# A Minibinder on the Strand and Helices of an AB Hydrolase

The surface covered by this binder ran along a β-strand of the target and spread over neighbouring helices, mixing hydrophobic patches with charged side chains. The target was an AB hydrolase-1 domain-containing protein, and the binder was a 72-residue miniprotein. Every structure and outcome here came from computation, and no affinity was measured.

Target sequence: MQISEQLYTEHRINVNGLNIHYTDWGNPDLPHMFLAHGSVANAFYWDLVAPDFRDKYHIVAVTARGRAKSDYATDGSYETEDYVQDFRELTLALGMDKLTYIGQSMGGKIGMTYAAVYPDQVERMVLVDIGGEGTGAPSGDPKEVSPRGLQ

Starting binder: MLIVYLLNEASFDADPDEIASLKTLEDLAAYYGIGDAGLDLLKERYPDVDISVGTEASIESLKAAIREAEER

Computed backbone of the complex, before any changes:
């Protein structure tokens, strides 16, 4: 187990029958900010961003199902609604009743649906790096890099 | 609510003129394939939507977008 003792801690939580990885940037009493990466990325996409904002927000960065340290959905459940329910259960389990949602690429697509289904939870939404993105499991190929990611 | 988005033209095959044409919540919903019921809910929750289109995705522009959202 590898823990960053400086800026964030790593966690996994069972939601919808999957163990979903996330990073927690501390300060849990501050307003909540939820960061959702794109189709070829993971929670660590935000590593150069979160330090600038963790003094004002409790930041949680999720790793979506089928990526990196999060479980794969072996039944092939990779529709936008599946990601939305993962994120809903995760954020409620962490007490994030109100949040600012930051979504990159696929995370932005998920965010739009999330805000439509759970509008009372999403106080603000920032969508970044929008373009042709897939929501399905990546090819299963870890060689796909976050091509325009911050790391 | 503030919605800010960035397009990195080197990252996508997307037509930059199409992305720059996204001016309203309706435009975003159509782009993401959100149906009429979902759009109605978004309009009820977010009656005022600000959309900014950048031309370069970078760490600094992403941070700037987040800071701009904080000011609203």
């Amino acid at each position: 187990m590898q823990i960053s003792e400086q800026l964030y801690t790593e966690h996994r939580i069972n939601v919808n029958g999957l163990n979903i990885h996330y990073t927690d940037w501390g300060n849990p009493d501050l307003p909540h900010m939820f960061l959702a990466h794109g189709s070829v990325a993971n929670a660590f996409y935000w590593d150069l961003v979160a330090p600038d904002f963790r003094d004002k927000y409790h930041i949680v960065a999720v790793t979506a199902r089928g990526r990196a340290k999060s479980d794969y959905a072996t039944d092939g459940s990779y529709e936008t609604e599946d990601y939305v329910q993962d994120f809903r259960e995760l954020t409620l389990a962490l007490g994030m009743d109100k949040l600012t949602y930051i979504g990159q690429s696929m995370g932005g697509k998920i965010g739009m649906t999330y805000a439509a289904v759970y509008p009372d939870q999403v106080e603000r939404m920032v969508l970044v790096d929008i373009g042709g993105e897939g929501t399905g499991a990546p090819s299963g190929d870890p060689k796909e890099v976050s091509p325009r990611g911050l790391q | 609510m503030l919605i800010v988005y960035l397009l990195n033209e080197a990252s996508f095959d997307a037509d930059p003129d199409e992305i720059a044409s996204l001016k309203t919540l309706e435009d975003l919903a159509a782009y993401y394939g959100i149906g009429d019921a979902g759009l109605d809910l978004l309009k009820e929750r977010y009656p005022d939507v600000d959309i900014s289109v950048g031309t370069e995705a970078s760490i600094e522009s992403l941070k700037a977008a987040i800071r701009e959202a904080e000011e609203r």

Each step changed the template, meaning the best design so far. Substituted residues were always the binder's, and the partners they touched were the target's.

## The strand and the contacts around it

We began with Leu2 to Glu, where the leucine had only grazed the target's Met125 and Val126. Predicted affinity fell. The glutamate lay against Arg124 without forming a salt bridge, and its backbone paired with Met125. Elsewhere, the binder's Phe12 left Ile130 and Gly131, which may have outweighed these gains.

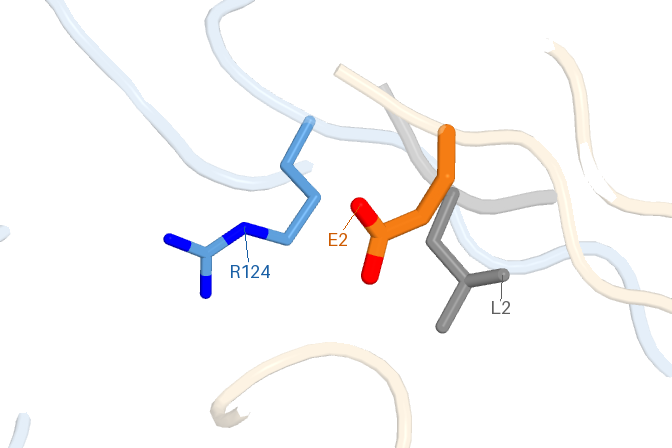
Leu2 to Glu near Arg124, with the old side chain gray, the new one orange and target residues blue. Here and below, any dashes link polar atoms that lie close in one sampled model; the discussion ignores those that don't recur across predictions.

Next came Arg45 to Asn and Lys63 to Arg. Arg45 had hydrogen-bonded to the backbone of Pro119 and Val122, while Lys63 bonded to the target's Leu48 backbone and formed a salt bridge with Asp52. The predicted call was little change, so the template stayed. Those backbone bonds disappeared, but Arg63 kept the salt bridge, perhaps the more important contact.

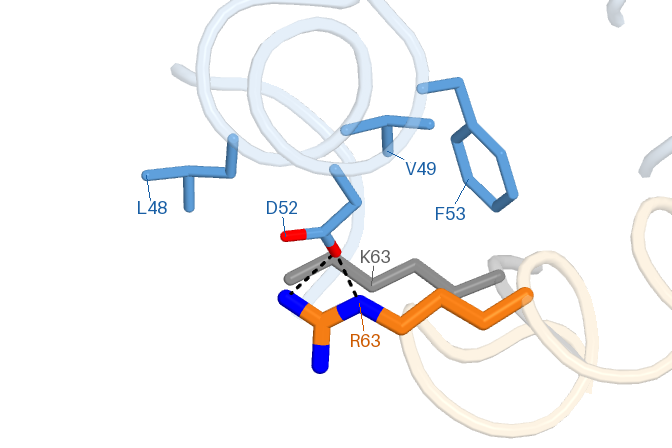
Lys63 to Arg beside the target's Leu48, Val49, Asp52 and Phe53.

Leu6 to Asn and Arg67 to Thr replaced a residue backbone-paired with Asp129 and one salt-bridged to the target's Asp52. As a result, predicted affinity decreased. Both interactions vanished and the new residues scarcely reached the target, so either loss could have mattered.

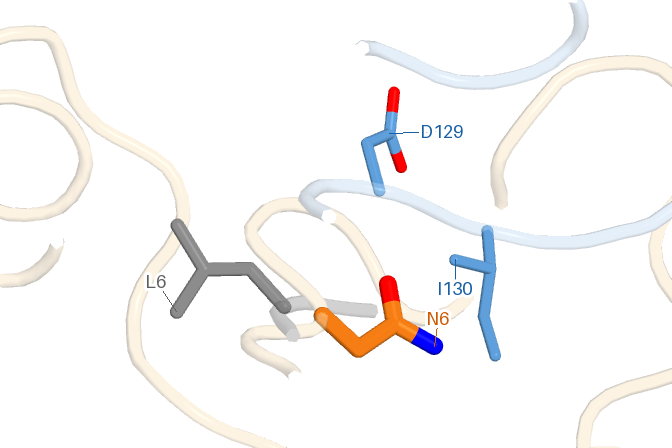
Leu6 to Asn near the target's Asp129 and Ile130.

Ile34 to Val shortened a loop residue resting on Met112. Predicted affinity held steady, and the template kept isoleucine. Valine only brushed Met112 and Thr113, suggesting that close packing here was dispensable.

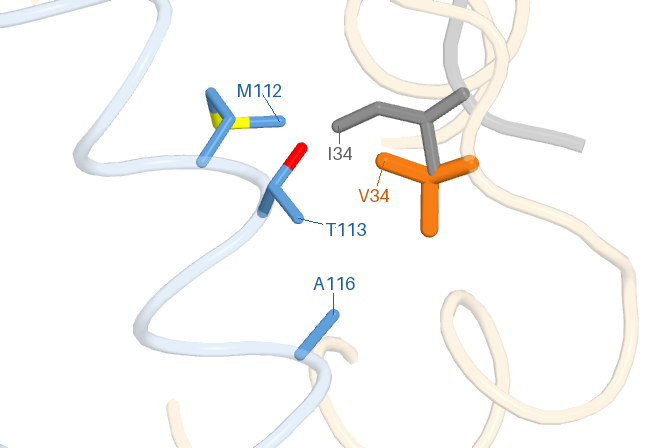
Ile34 to Val beside the target's Met112, Thr113 and Ala116.

Gly38 to Val and Ala69 to Ile enlarged residues that had hardly reached Ala116, and Arg124 and Val126, respectively. The pair was predicted to enhance binding and entered the template. Val38 packed on Thr113, while Ile69 lay against Arg124 and bonded to it through the binder's backbone. Filling spare room probably helped, though neither substitution was tested alone.

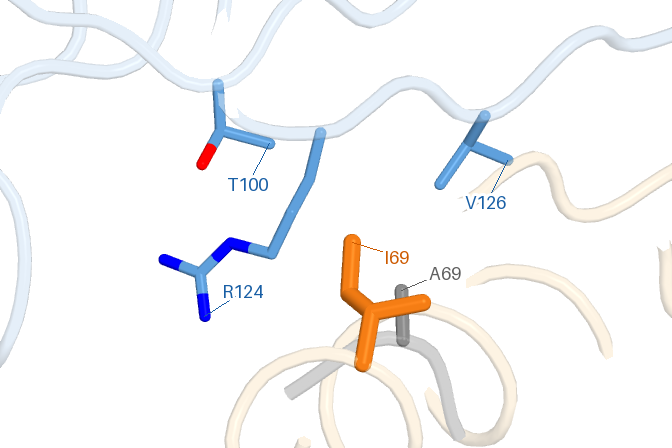
Ala69 to Ile among the target's Thr100, Arg124 and Val126.

## Around the target's Asp129 and Met112

Leu6 to Gln made a polar residue of one now lying on Leu127 and Ile130. As a result, modelled affinity barely moved, and the template stood. Glutamine only skimmed Asp129, but the binder's Tyr31 gained a hydrogen bond to that aspartate, possibly compensating.

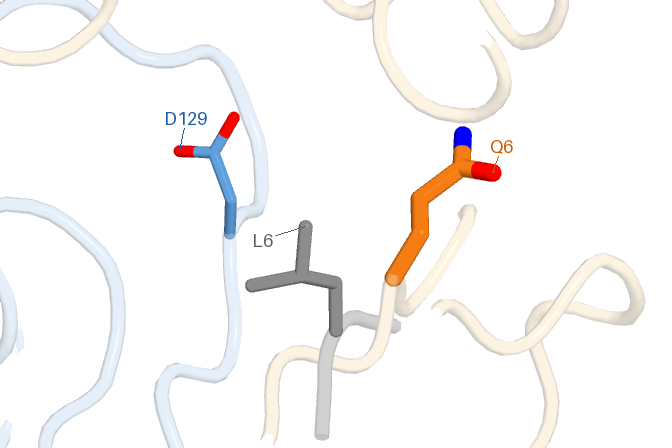
Leu6 to Gln near the target's Asp129, with the old binder laid onto the new pose.

The binder was then modified through Asn8 to Phe and Ala57 to Val. Asn8 had touched Asp129 and bonded to the Ile130 backbone, while Ala57 sat loosely near Val128 and Asp129. Predicted affinity rose, and both were carried forward. Neither new side chain made much contact, so the gain had no clear local explanation. The binder did shift, bringing its Tyr31 onto Asp129 and its Leu62 onto Val128.

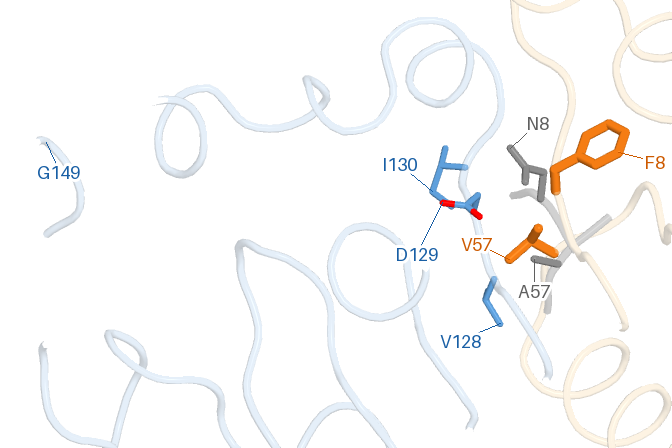
Asn8 to Phe and Ala57 to Val near the target's Val128, Asp129 and Ile130.

We looked next at Leu28 to Arg and Tyr46 to Leu. Leu28 had rested on Met112, and the binder's Tyr46 had bonded to the backbone of Ala115, Pro119 and Val122. The predicted call was much weaker binding. Arg28 found no stable partner, Leu46 kept only its packing on Ala115, and the binder moved. Losing a hydrophobic contact and the tyrosine's hydroxyl together may have unseated this side of the interface.

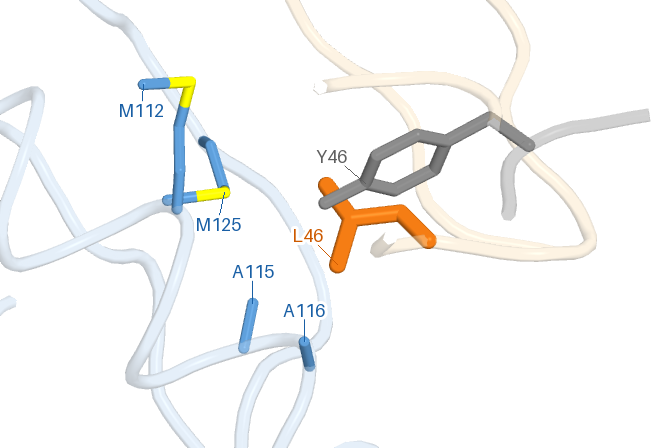
Tyr46 to Leu near the target's Met112, Ala115, Ala116 and Met125, with the old binder laid onto the new pose.

Leu7 to Tyr altered a residue that paired with the backbone of Leu127 and Asp129 and leaned on Val128. As a result, computed affinity decreased. The pairing survived but the Val128 contact did not, suggesting that the ring fitted less well than leucine.

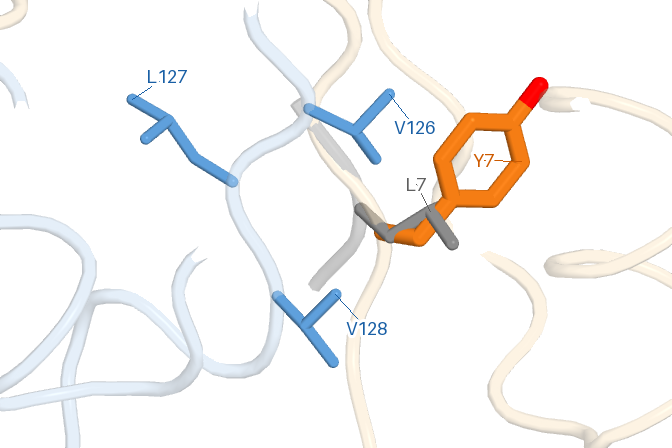
Leu7 to Tyr along the target's Val126, Leu127 and Val128.

Leu42 to Trp enlarged a residue seated on Ala115 and Ala116. Predicted affinity fell. Tryptophan added contacts with Met112 and Met125 and a hydrogen bond to the Met112 backbone, but the binder's Tyr31, Tyr32 and Leu62 each lost a contact with the target's strand. Its bulk may have disturbed the wider fit.

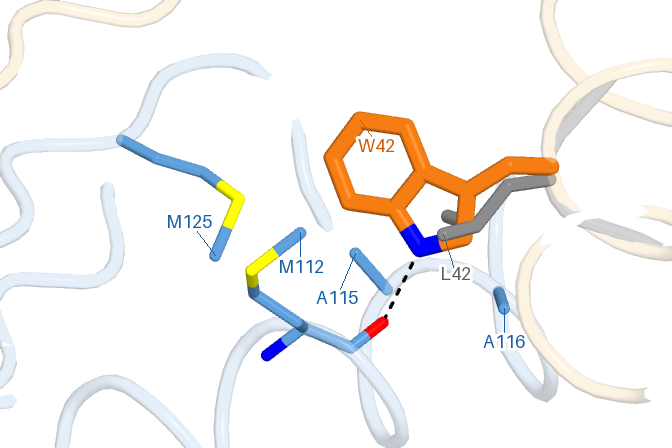
Leu42 to Trp among the target's Met112, Ala115, Ala116 and Met125.

## Near the target's Arg124, Phe53 and Ala116

Then came Ile3 to Glu and Arg67 to Asn. Ile3 had packed on Arg124 and paired with Glu123 and Met125, while Arg67 held its salt bridge to the target's Asp52. The prediction was reduced binding. Glu3 gained a salt bridge with Arg124 but lost the Glu123 pairing, and Asn67 gave up Asp52. This trade was apparently unfavorable, echoing the earlier pair that removed Arg67.

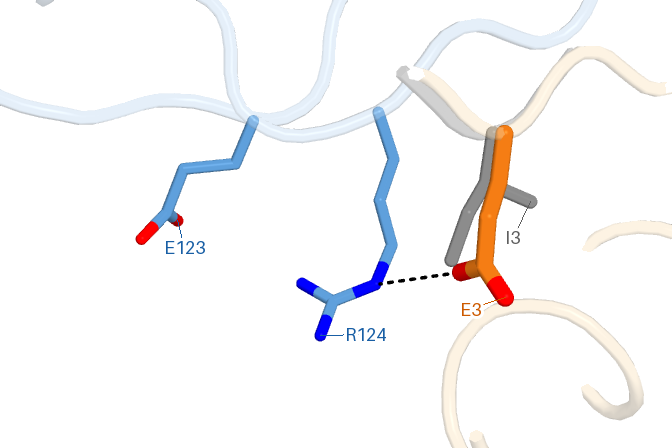
Ile3 to Glu beside the target's Glu123 and Arg124.

Ile34 to Phe and Glu70 to Phe replaced a residue touching Lys109 and Met112 and one bonded to the target's Lys56 and Tyr57. As a result, predicted affinity decreased. The binder shifted, Phe34 kept only Met112, and Phe70 spread over the target's Met33, Tyr57, Thr100 and Arg124. That packing may not have repaid the lost salt bridge and hydrogen bond.

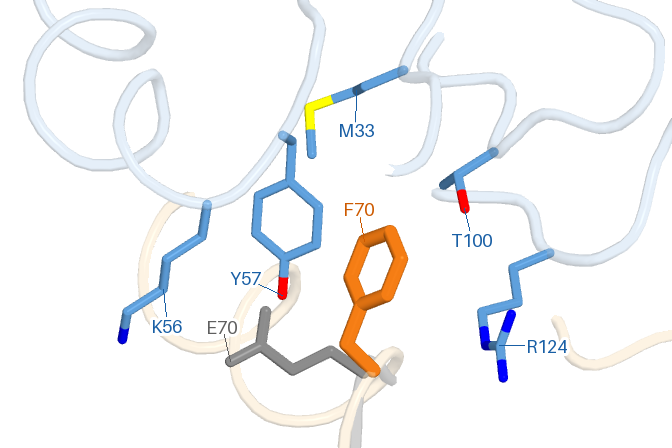
Glu70 to Phe among the target's Met33, Lys56, Tyr57, Thr100 and Arg124.

Leu6 to Val and Ile66 to Met changed residues lying on Leu127 and on the target's Phe53 and Ile102, respectively. Predicted affinity held steady, and neither was adopted. Val6 still touched Leu127, while Met66 kept Phe53 and exchanged Ile102 for the target's Met33, Tyr57 and Thr100. One hydrophobic arrangement seemed about as good as the other.

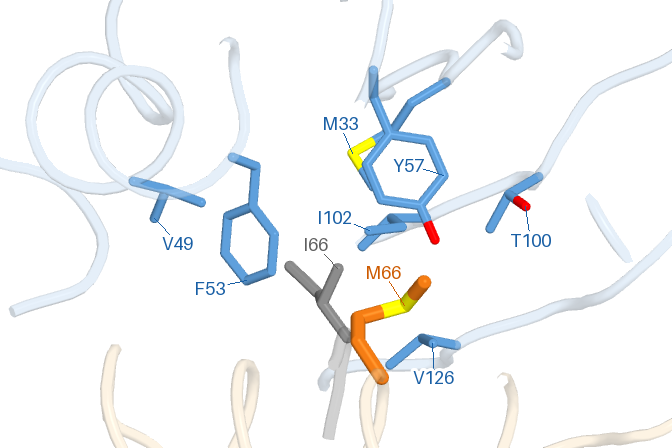
Ile66 to Met near the target's Met33, Phe53, Tyr57, Thr100 and Ile102.

We turned to Val38 to Gln and Ala65 to Gly, where the valine had packed on Thr113 and the alanine had just brushed Val126. The predicted call was weaker binding. Gln38 touched Ala116 instead, and Gly65 remained marginal. Losing the Thr113 contact could have been responsible, as could placing flexible glycine in a helix.

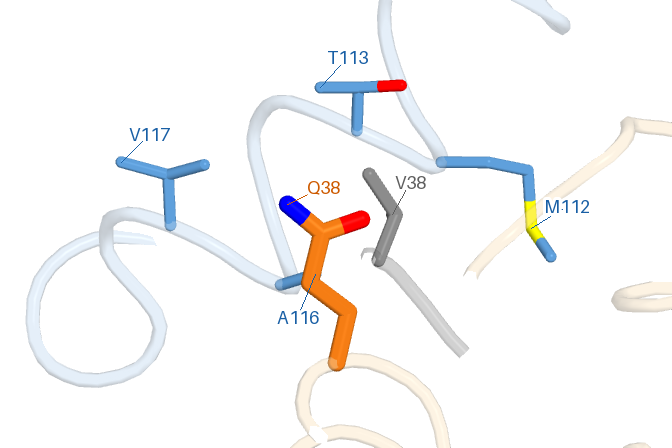
Val38 to Gln near the target's Met112, Thr113, Ala116 and Val117.

Ile3 to Lys and Leu6 to Ile changed the strand residues resting on Arg124 and Leu127. As a result, modelled affinity decreased. Ile6 kept its contact, whereas Lys3 lost both the Arg124 packing and the Glu123 pairing. Since both charges at position 3 appeared in unfavorable pairs, lost pairing was a plausible common cause.

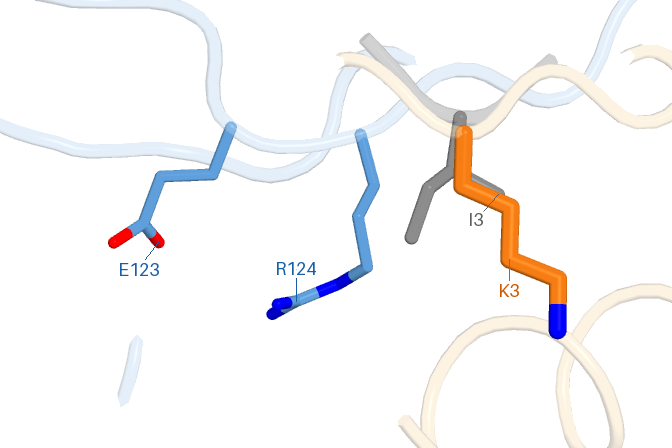
Ile3 to Lys beside the target's Glu123 and Arg124.

## The hydrophobic patches and their charged rims

Leu28 to Gln and Ile66 to Trp replaced residues packed on Met112 and on the target's Phe53 and Ile102. Predicted affinity fell sharply. Gln28 left Met112, and Trp66 reached deeper, to the target's Leu35 and Ile59. The binder shifted, and its Tyr5 and Leu7 lost backbone bonds to the target's strand. Tryptophan may have wedged the partners apart, although both large drops also involved removing Leu28.

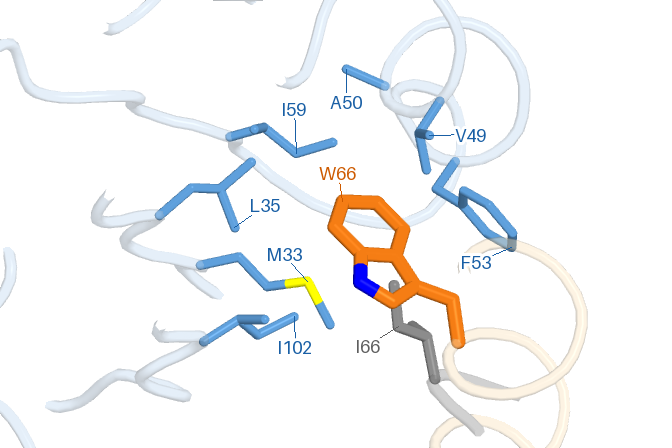
Ile66 to Trp among the target's Met33, Leu35, Val49, Phe53, Ile59 and Ile102.

Tyr32 to Phe removed the hydroxyl from a ring surrounded by Gly108, Lys109, Met112, Leu127 and Asp129. The predicted call was enhanced binding, and this became the template. Phenylalanine kept the same partners, so the contacts alone did not explain it. Possibly the hydroxyl had been shielded from water without a hydrogen bond in return.

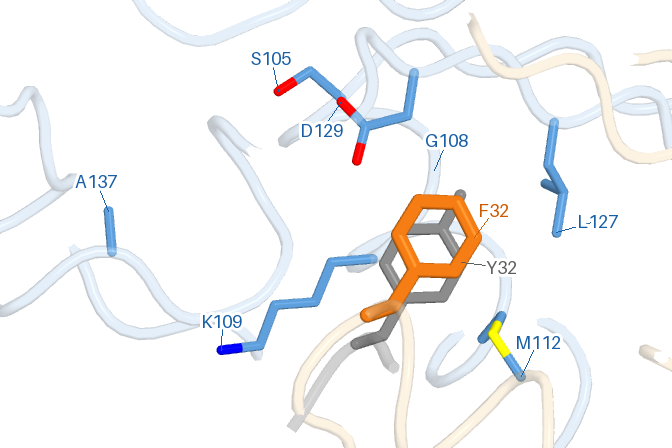
Tyr32 to Phe among the target's Gly108, Lys109, Met112, Leu127 and Asp129.

Leu2 to Phe and Glu70 to Arg changed a residue lying on Glu123 and Met125 and one salt-bridged to the target's Lys56. As a result, predicted affinity decreased. Phe2 kept only Met125, and Arg70 put positive charge beside Lys56. Repulsion was a likely contributor, though it was not isolated.

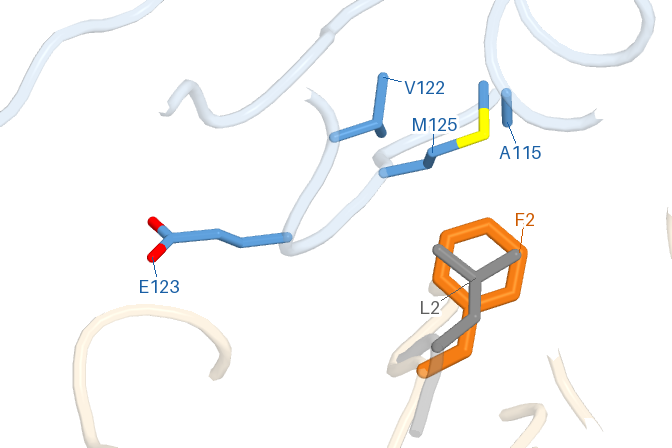
Leu2 to Phe near the target's Ala115, Val122, Glu123 and Met125.

## The whole interface

The best design carried Asn8 to Phe, Tyr32 to Phe, Gly38 to Val, Ala57 to Val and Ala69 to Ile. Its interface was modelled with confidence, and it was predicted to bind far better than the starting binder.

Final binder: MLIVYLLFEASFDADPDEIASLKTLEDLAAYFGIGDAVLDLLKERYPDVDISVGTEVSIESLKAAIREIEER

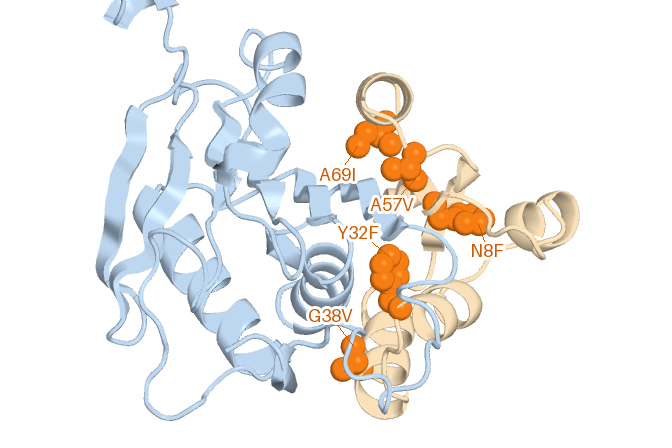
The final complex, with the target pale blue, the binder pale orange and side chains that differ from the start as orange spheres.

The predictions favored a binder strand paired with the target's Met125, Leu127 and Asp129, with aliphatic residues at positions 2, 3 and 7 and more freedom at 6. Against the target's Met112 helix, they favored phenylalanine at 32 and leucine at 42. Evidence from paired substitutions also supported Leu28, Val38 and Tyr46 there, Ile69 against the target's Arg124, and Phe8 with Val57.

Around the target's Phe53, the preferred binder had a medium-sized hydrophobic residue at 66, positive charges at 63 and 67 for the target's Asp52, and glutamate at 70 for its Lys56, again judging from pairs. The predictions argued against charges near the start of the binder's strand, polar residues at 28, and large rings at 7, 42 or 66, where added bulk came with lost contacts along the target's strand.